Designing an antibody Fv against a cytochrome c oxidase subunit

The target is a cytochrome c oxidase subunit from an amniote, or possibly one domain of it: MQSVSAAILDTKKRKVPFTAPFDPRFPFTNQTRNCYQNYIDYYRCLKIMKTKGKDMQKCEWYHKVFKSLCPSSWVNQWDEQRKLGTFPGKI

The starting binder is an antibody Fv of 226 residues: VH: QVQLVQSGAEVKKPGASVKVSCKAFGYTFTRSFIHWVRQAPGQGLEWVGWIRPKKGKTNYAQKFQGRVTMTRDTSISTAYMELSRLRSDDTAVYYCARDSEVDFGFDIWGQGTMVTVSS VL: DIQMTQSPSSVSASVGDRVTIACRASESIFDLLNWYQQRPGKAPQLLIYAADSLESGVPSRFSGSGSGTDFTLTINSLQPEDFATYYCQQLLSTAWTFGGGTKLEIK

Predicted complex (target, then binder):
């Protein structure tokens, strides 16, 4: 993947709206999987950072990506599923 | 019923130590972190630290580093917090709380243990 | 360390009123913020996680909003049981810092 950190820094320096850069795991039009994977990666990252006793700032990349790519209605549904224990993804 | 039950109130003199227990019921003790939070009379909440019962890893607030020790006994689903070299400003209610794996909130709290430090 | 500032420190309101309570972080904490309610003589209870998500069993009259540094807890149509102290908490850093609290009193 081309430097994801550089893309984030460039966005913050110019104070423009964040747009997720190219992710080679999702090279084509399947942005539904890209959205979903970043949602999962965010919550996995939070759990991992908590377990390591580290700040959760490193997880913000995944948060920005899924906020940019995912419809809010999907995120709301997935949040509810995680709360109810019916979420299909492994976190 | 999921709950955390804490040991009874303690009265200590300055310079002593106190060890508070927190027994978990109704859930898998090793799956969730246990946090300790204190509240001096009439004051707000102050985070003390956490323990991960699975492997016993801890993380302490800087203010308590060197004075607090958190341990657990997984065979009886119990977490402990020991605070040493007590002083009068350690007088507080000490709570244990479970960190929810799903929402990272403290969703279950013990009833609190009053620790009074007086000469 | 991240400082969490709540305002006001206390508020008086009547049953049926709409109340808002503010919480400000000294740096961005994204949406990593929880709200707790503490009734007198009781342990705190989780109300809201992730800034705006209601914990199971919390009445819909409670809502949270905000991201970054500025957050609010809103209670629509206050009930007698809502008179308590409310705390925000950040989860970004390893300090898990609480705000100073807002005491909500019946008028």
């Amino acid at each position: 993947m081309q430097s994801v950190s550089a893309a984030i820094l460039d966005t913050k320096k110019r104070k423009v709206p964040f747009t997720a850069p190219f992710d080679p795991r999702f090279p084509f039009t399947n942005q539904t999987r890209n959205c979903y994977q970043n949602y999962i990666d965010y919550y996995r990252c939070l759990k991992i950072m908590k377990t390591k006793g580290k700040d959760m700032q490193k997880c913000e990349w995944y948060h920005k990506v899924f906020k940019s790519l995912c419809p809010s209605s999907w995120v709301n549904q997935w949040d509810e599923q995680r709360k109810l224990g019916t979420f299909p993804g492994k976190i | 019923q999921v709950q955390l039950v804490q040991s009874g109130a303690e009265v200590k003199k300055p310079g002593a130590s106190v060890k508070v227990s927190c027994k978990a019921f109704g859930y898998t003790f090793t799956r969730s972190f246990i946090h300790w939070v204190r509240q001096a009379p009439g004051q707000g909440l102050e985070w003390v630290g956490w323990i991960r019962p699975k492997k016993g890893k801890t993380n302490y607030a800087q203010k308590f580093q060197g004075r607090v020790t958190m341990t657990r006994d997984t065979s009886i689903s119990t977490a402990y917090m020991e605070l040493s070299r007590l002083r009068s400003d350690d007088t507080a209610v000490y709570y244990c709380a479970r960190d929810s794996e799903v929402d990272f909130g403290f969703d279950i709290w013990g009833q609190g243990t009053m620790v009074t430090v007086s000469s | 360390d991240i400082q969490m500032t709540q305002s006001p420190s206390s508020v008086s309101a009547s049953v049926g009123d709409r109340v808002t309570i503010a919480c400000r972080a000294s740096e961005s904490i994204f949406d990593l913020l929880n709200w707790y309610q503490q009734r007198p003589g009781k342990a705190p209870q989780l109300l809201i996680y992730a800034a705006d998500s209601l914990e199971s069993g919390v009445p819909s009259r409670f809502s949270g909003s905000g991201s970054g540094t500025d957050f609010t807890l809103t209670i629509n149509s206050l009930q007698p049981e809502d008179f308590a102290t409310y705390y925000c908490q950040q989860l970004l850093s390893t300090a898990w810092t609480f705000g100073g609290g807002t005491k909500l009193e019946i008028k």

The site is mostly helical, with a short loop at target G53 to D55. Binder residues carry the label HC or LC for the heavy or light chain, and numbering runs sequentially along each chain. Every structure and outcome here is a prediction, and none rests on a binding measurement.

At the start, HC D99 and HC E101 form salt bridges with target K50 and K47, respectively, while HC F33, HC F104 and LC W96 surround target K50 with aromatic rings. LC CDR3 follows the target loop into M56 and Q57, and LC CDR1 reaches target E60 and H63. Each trial mutates the working design, meaning the best one so far.

Trial 1 makes HC D103E in CDR3, and predicted affinity is about the same. The aspartate has no stable partner, whereas the longer glutamate rests against target K83, and LC Y49 picks up target D79. The added contacts bring no clear benefit, so the mutation is not kept.

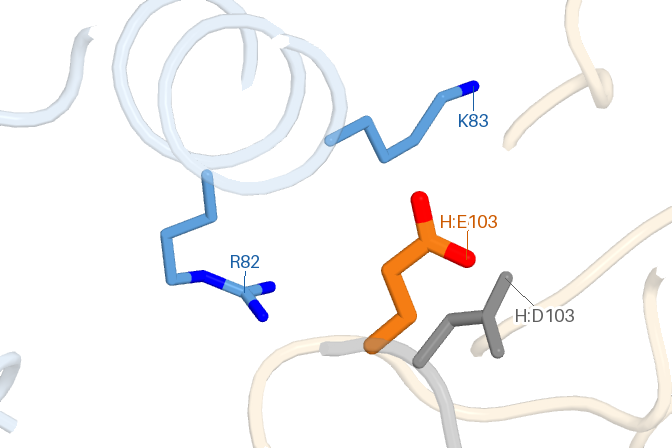
HC D103E is shown near target R82 and K83, with the old side chain gray, the new one orange and target residues blue. Each close-up shows one of several predicted models, with close polar atoms joined by dashes; the text counts only contacts that most of the models share.

Trial 2 tries HC F104P, and the predicted effect is neutral. The phenylalanine lies against target L46, K47 and K50, while the proline meets target Y43 instead. The contacts do not explain why losing so large a ring costs so little. The working design keeps phenylalanine.

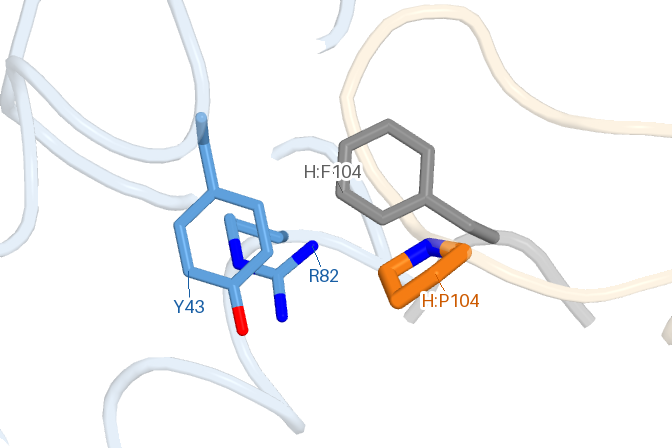
HC F104P appears with target Y43 and R82, the old binder superimposed on the new pose.

Trial 3 combines HC R52Y, LC D31G and LC Y49F, and is predicted to impair binding. Beforehand, HC R52 grazes target T51, LC D31 hydrogen-bonds to target H63, and the framework residue LC Y49 leans on target K83. The variant cannot be placed reliably, so its contacts are unknown. Glycine cannot supply that side-chain hydrogen bond, which may matter, but any of the three could be responsible. All are dropped.

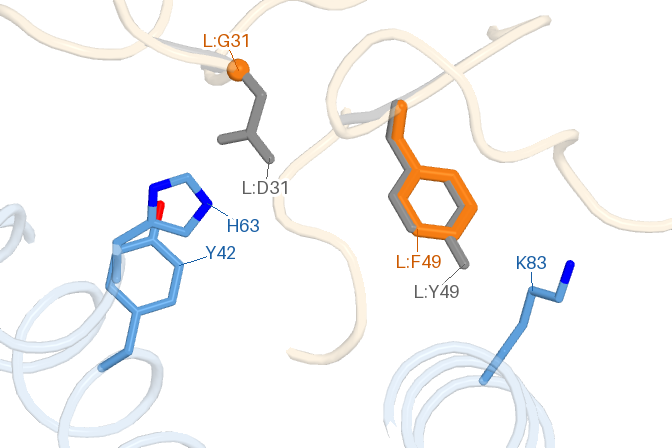
LC Y49F and LC D31G are overlaid on the earlier pose beside target Y42, H63 and K83.

Trial 4 introduces LC S93Y in CDR3, with little change in predicted binding. The serine only brushes target D55. Tyrosine makes fuller contact there, but LC F30 loses its contact with target Q57, perhaps offsetting the gain. Serine stays.

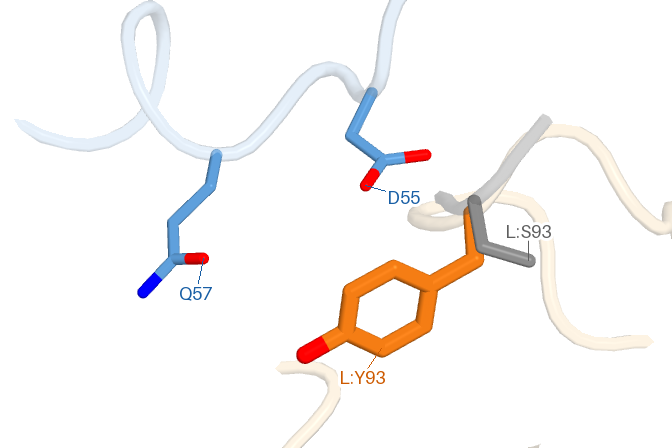
LC S93Y is shown with target D55 and Q57.

Trial 5 makes HC F33P, LC F30M and LC T94S, and the result is about equal by the score. HC P33 gives up the contact with target K50, and LC M30 retains target E60 but not Q57. LC S94 loses the threonine's hold on target G53, K54 and D55, while LC L32 gains target M56. It is unclear why so many losses are tolerated. The working design is unchanged.

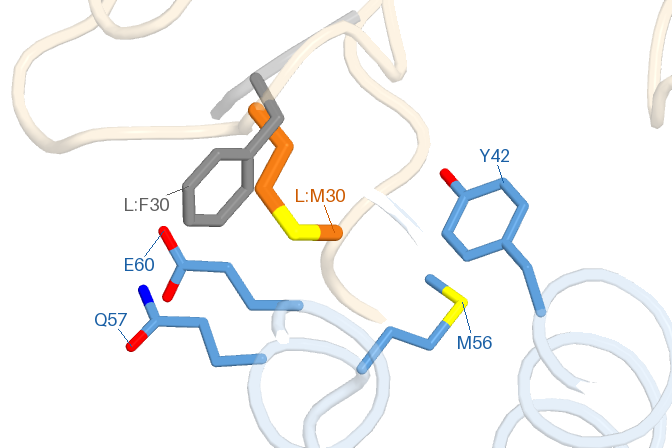
LC F30M is shown among target Y42, M56, Q57 and E60.

Trial 6 tests LC F30R alone, and predicted affinity is much lower. The phenylalanine in CDR1 lies across target Q57 and E60, and with arginine there is no dependable model of the complex. One might expect arginine to pair with target E60, but the result suggests that this spot prefers nonpolar packing, which even the carbon stems of polar side chains can offer. The mutation is discarded.

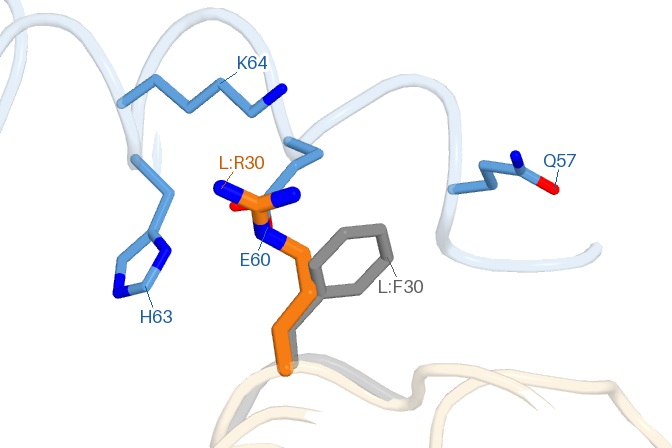
LC F30R is overlaid on the earlier pose near target Q57, E60, H63 and K64.

Trial 7 brings together HC F33H, HC K57D and LC F30K, and the predicted effect is strongly negative. Originally HC F33 contacts target K50, HC K57 skims target T51 and K52, and LC F30 covers target Q57 and E60. The variant's placement is too uncertain to give new contacts. A positive charge at LC position 30 echoes trial 6, although the HC mutations may contribute too. None is kept.

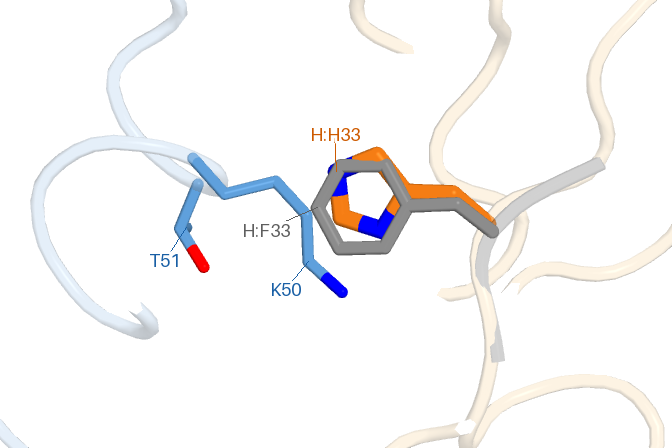
HC F33H is superimposed on the earlier pose next to target K50 and T51.

Trial 8, HC D99E, is inferior by the score. The aspartate in CDR3 forms a salt bridge with target K50, while the glutamate variant has no trustworthy pose. Since the charge is conserved, the extra methylene probably spoils the geometry of the pair. Aspartate stays.

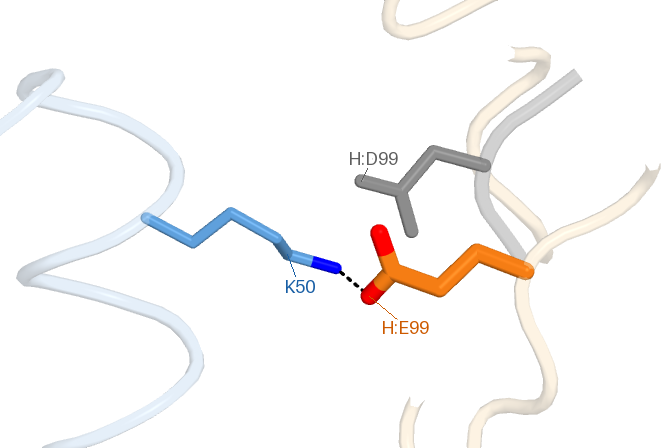
HC D99E is shown with target K50.

Trial 9 makes HC D99W and is predicted to impair binding severely. Again the complex cannot be modelled with confidence. Tryptophan cannot form the salt bridge to target K50 and is far bulkier. Together with trial 8, this suggests that the position needs both negative charge and short reach, and the working design retains HC D99.

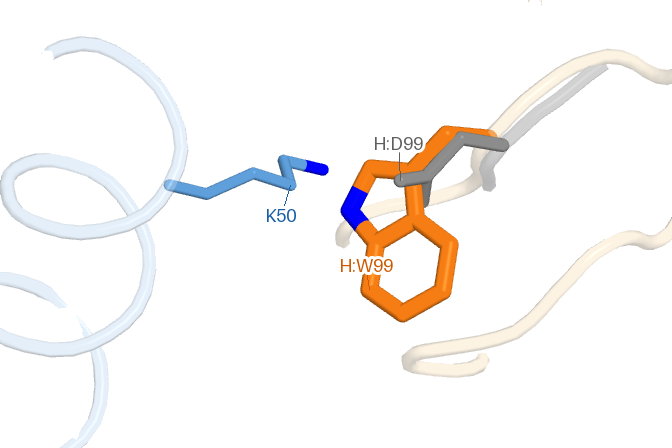
HC D99W is overlaid on the earlier pose beside target K50.

Trial 10 combines LC F30M, LC D31E and LC L92V, and is predicted to improve binding. Where phenylalanine met target Q57 and E60, the flexible LC M30 fits against target Y42, E60 and H63. LC E31 trades the hydrogen bond to target H63 for packing and reaches target K67 to form a salt bridge. LC V92 preserves the leucine's contacts with target M56 and Q57, including the main-chain hydrogen bond to M56.

Nearby, LC E27 and the backbone of LC S28 gain hydrogen bonds to target Q57, and LC S28 also bonds to target E60, while HC V102 loses its backbone bond to target R82. A better seated LC CDR1 is a plausible explanation, but no single mutation can take the credit. All three enter the working design.

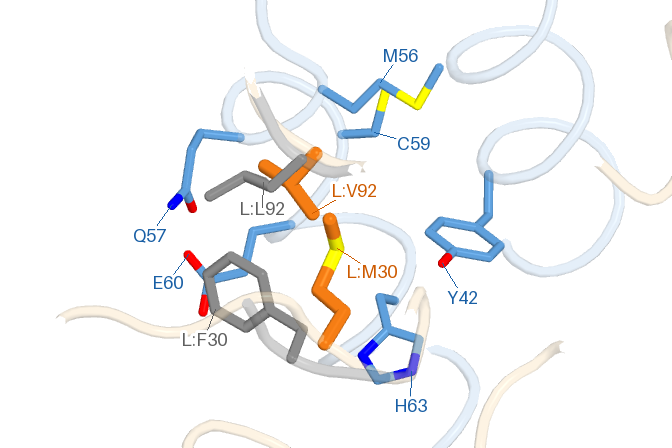
LC L92V and LC F30M are shown with target Y42, M56, Q57, C59, E60 and H63.

Trial 11 adds LC S53K in CDR2, and predicted affinity is higher. Serine has no lasting contact, whereas lysine lies against target D79 and forms a salt bridge with it. LC E55 also gains a salt bridge to target K83, as LC Y49 loses a hydrogen bond to that residue. LC E31 switches from packing to hydrogen bonding with target H63, and LC T94 releases target G53. The new charge pairs probably account for the gain, and LC K53 is carried forward.

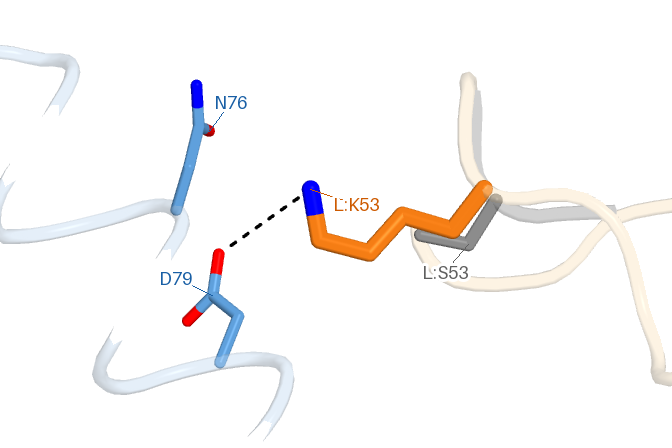
LC S53K is shown near target N76 and D79.

Trial 12 makes LC S28N, LC M30Q and LC L91W, and is far inferior by the score. LC N28 keeps the serine's bonds to target Q57 and E60. LC Q30 still lies against target E60, but exchanges packing with target Y42 and H63 for hydrogen bonds to Y42, Q57 and the M56 backbone. LC W91 presses on target L46 and M56, where leucine hardly reached M56. Elsewhere, HC K57 swaps its bond to the target T51 backbone for packing against T51 and K52, and LC E27 loses its bond to target Q57.

These plentiful contacts do not explain the drop. Burying a polar amide or crowding in a tryptophan could be costly, but the trial cannot separate those possibilities. The set is discarded.

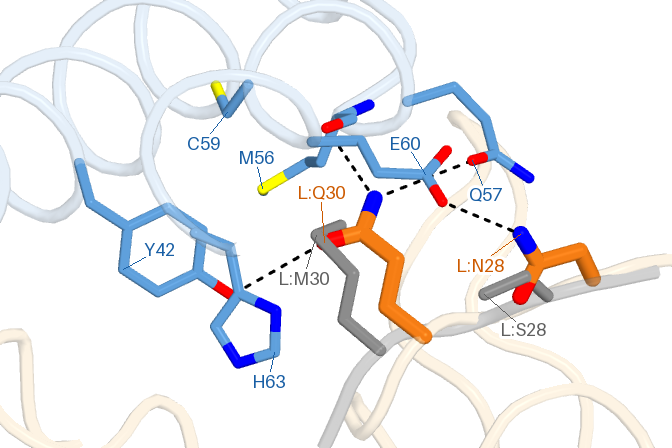
LC M30Q and LC S28N appear among target Y42, M56, Q57, C59, E60 and H63.

Trial 13 tries HC D103N, LC L91M and LC S93R, and predicted affinity is much lower. In the working design, HC D103 now has a salt bridge with target R82, whereas the neutral asparagine merely grazes target K83. LC M91, like leucine, scarcely meets target M56, and LC R93 turns a faint contact with target D55 into packing and a salt bridge.

Around them, HC R52 settles against target T51 and the LC L54 backbone bonds to target K83. The hydrogen bonds from LC S28 to target E60 and from LC E31 to target H63 disappear, as does LC Y49 packing against target K83. The lost interactions may outweigh the new ones, though no mutation is isolated. None is adopted.

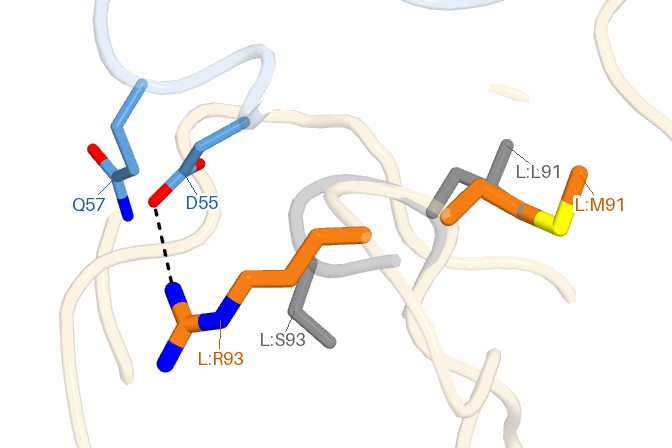
LC S93R and LC L91M are shown with target D55 and Q57.

Trial 14 tests LC T94S alone, and the predicted effect is negligible. Serine loses the packing against target K54 but keeps the backbone hydrogen bond to target D55, suggesting that the threonine's methyl group adds little. The working design keeps threonine.

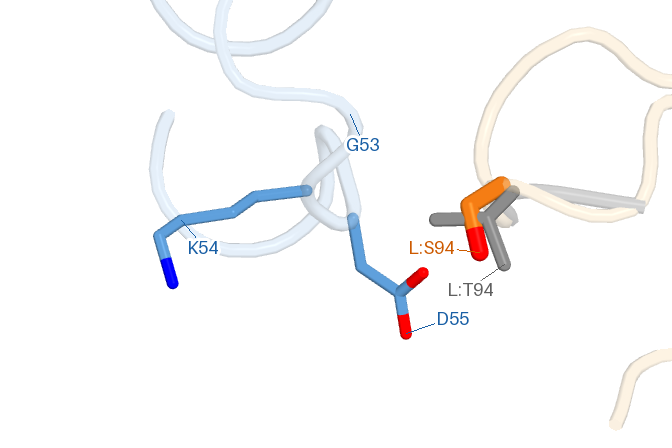
LC T94S is shown beside target G53, K54 and D55.

Trial 15 makes HC R52S in CDR2, leaving predicted affinity essentially unchanged. Arginine only brushes target T51 and serine has no stable contact, as expected of a peripheral position. LC S28 also loses its bond to target E60 without evident cost. The mutation is not kept.

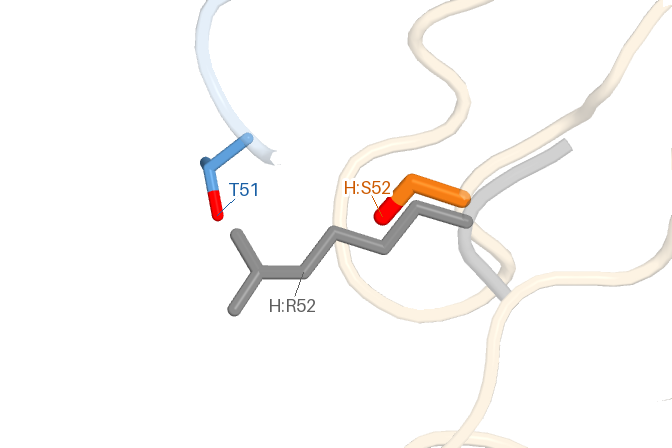
HC R52S is shown near target T51.

The best design overall is the one from trial 11, carrying LC F30M, LC D31E, LC S53K and LC L92V. Its predicted binding is far better than that of the starting Fv, and its interface is modelled with confidence.

Its sequence is: VH: QVQLVQSGAEVKKPGASVKVSCKAFGYTFTRSFIHWVRQAPGQGLEWVGWIRPKKGKTNYAQKFQGRVTMTRDTSISTAYMELSRLRSDDTAVYYCARDSEVDFGFDIWGQGTMVTVSS VL: DIQMTQSPSSVSASVGDRVTIACRASESIMELLNWYQQRPGKAPQLLIYAADKLESGVPSRFSGSGSGTDFTLTINSLQPEDFATYYCQQLVSTAWTFGGGTKLEIK

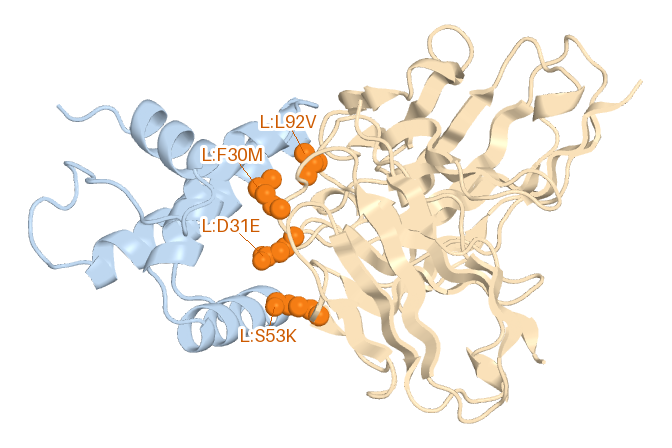
The final complex is shown with the target pale blue, the binder pale orange and the side chains that differ from the start as orange spheres.

Against this target, the predictions favor a binder that matches the charges spread along the helices. The clearest cases are a short acid at HC 99 for target K50 and a lysine at LC 53 for target D79. LC E31, LC E55 and HC D103 pair with target K67, K83 and R82, respectively, though their separate contributions are less certain.

Between these pairs, the favored design places nonpolar LC M30 against target Y42, E60 and H63, and LC L32 and HC F104 against target L46 and M56. LC V92 and LC T94 hold target M56 and D55 through backbone hydrogen bonds, while HC 52 and LC 94 tolerate serine. The predictions argue against positive charge at LC 30 and against a longer or bulkier residue at HC 99. They also suggest caution with glutamine at LC 30, replacements at LC 91 and neutralizing HC 103, each seen only within unfavorable combinations.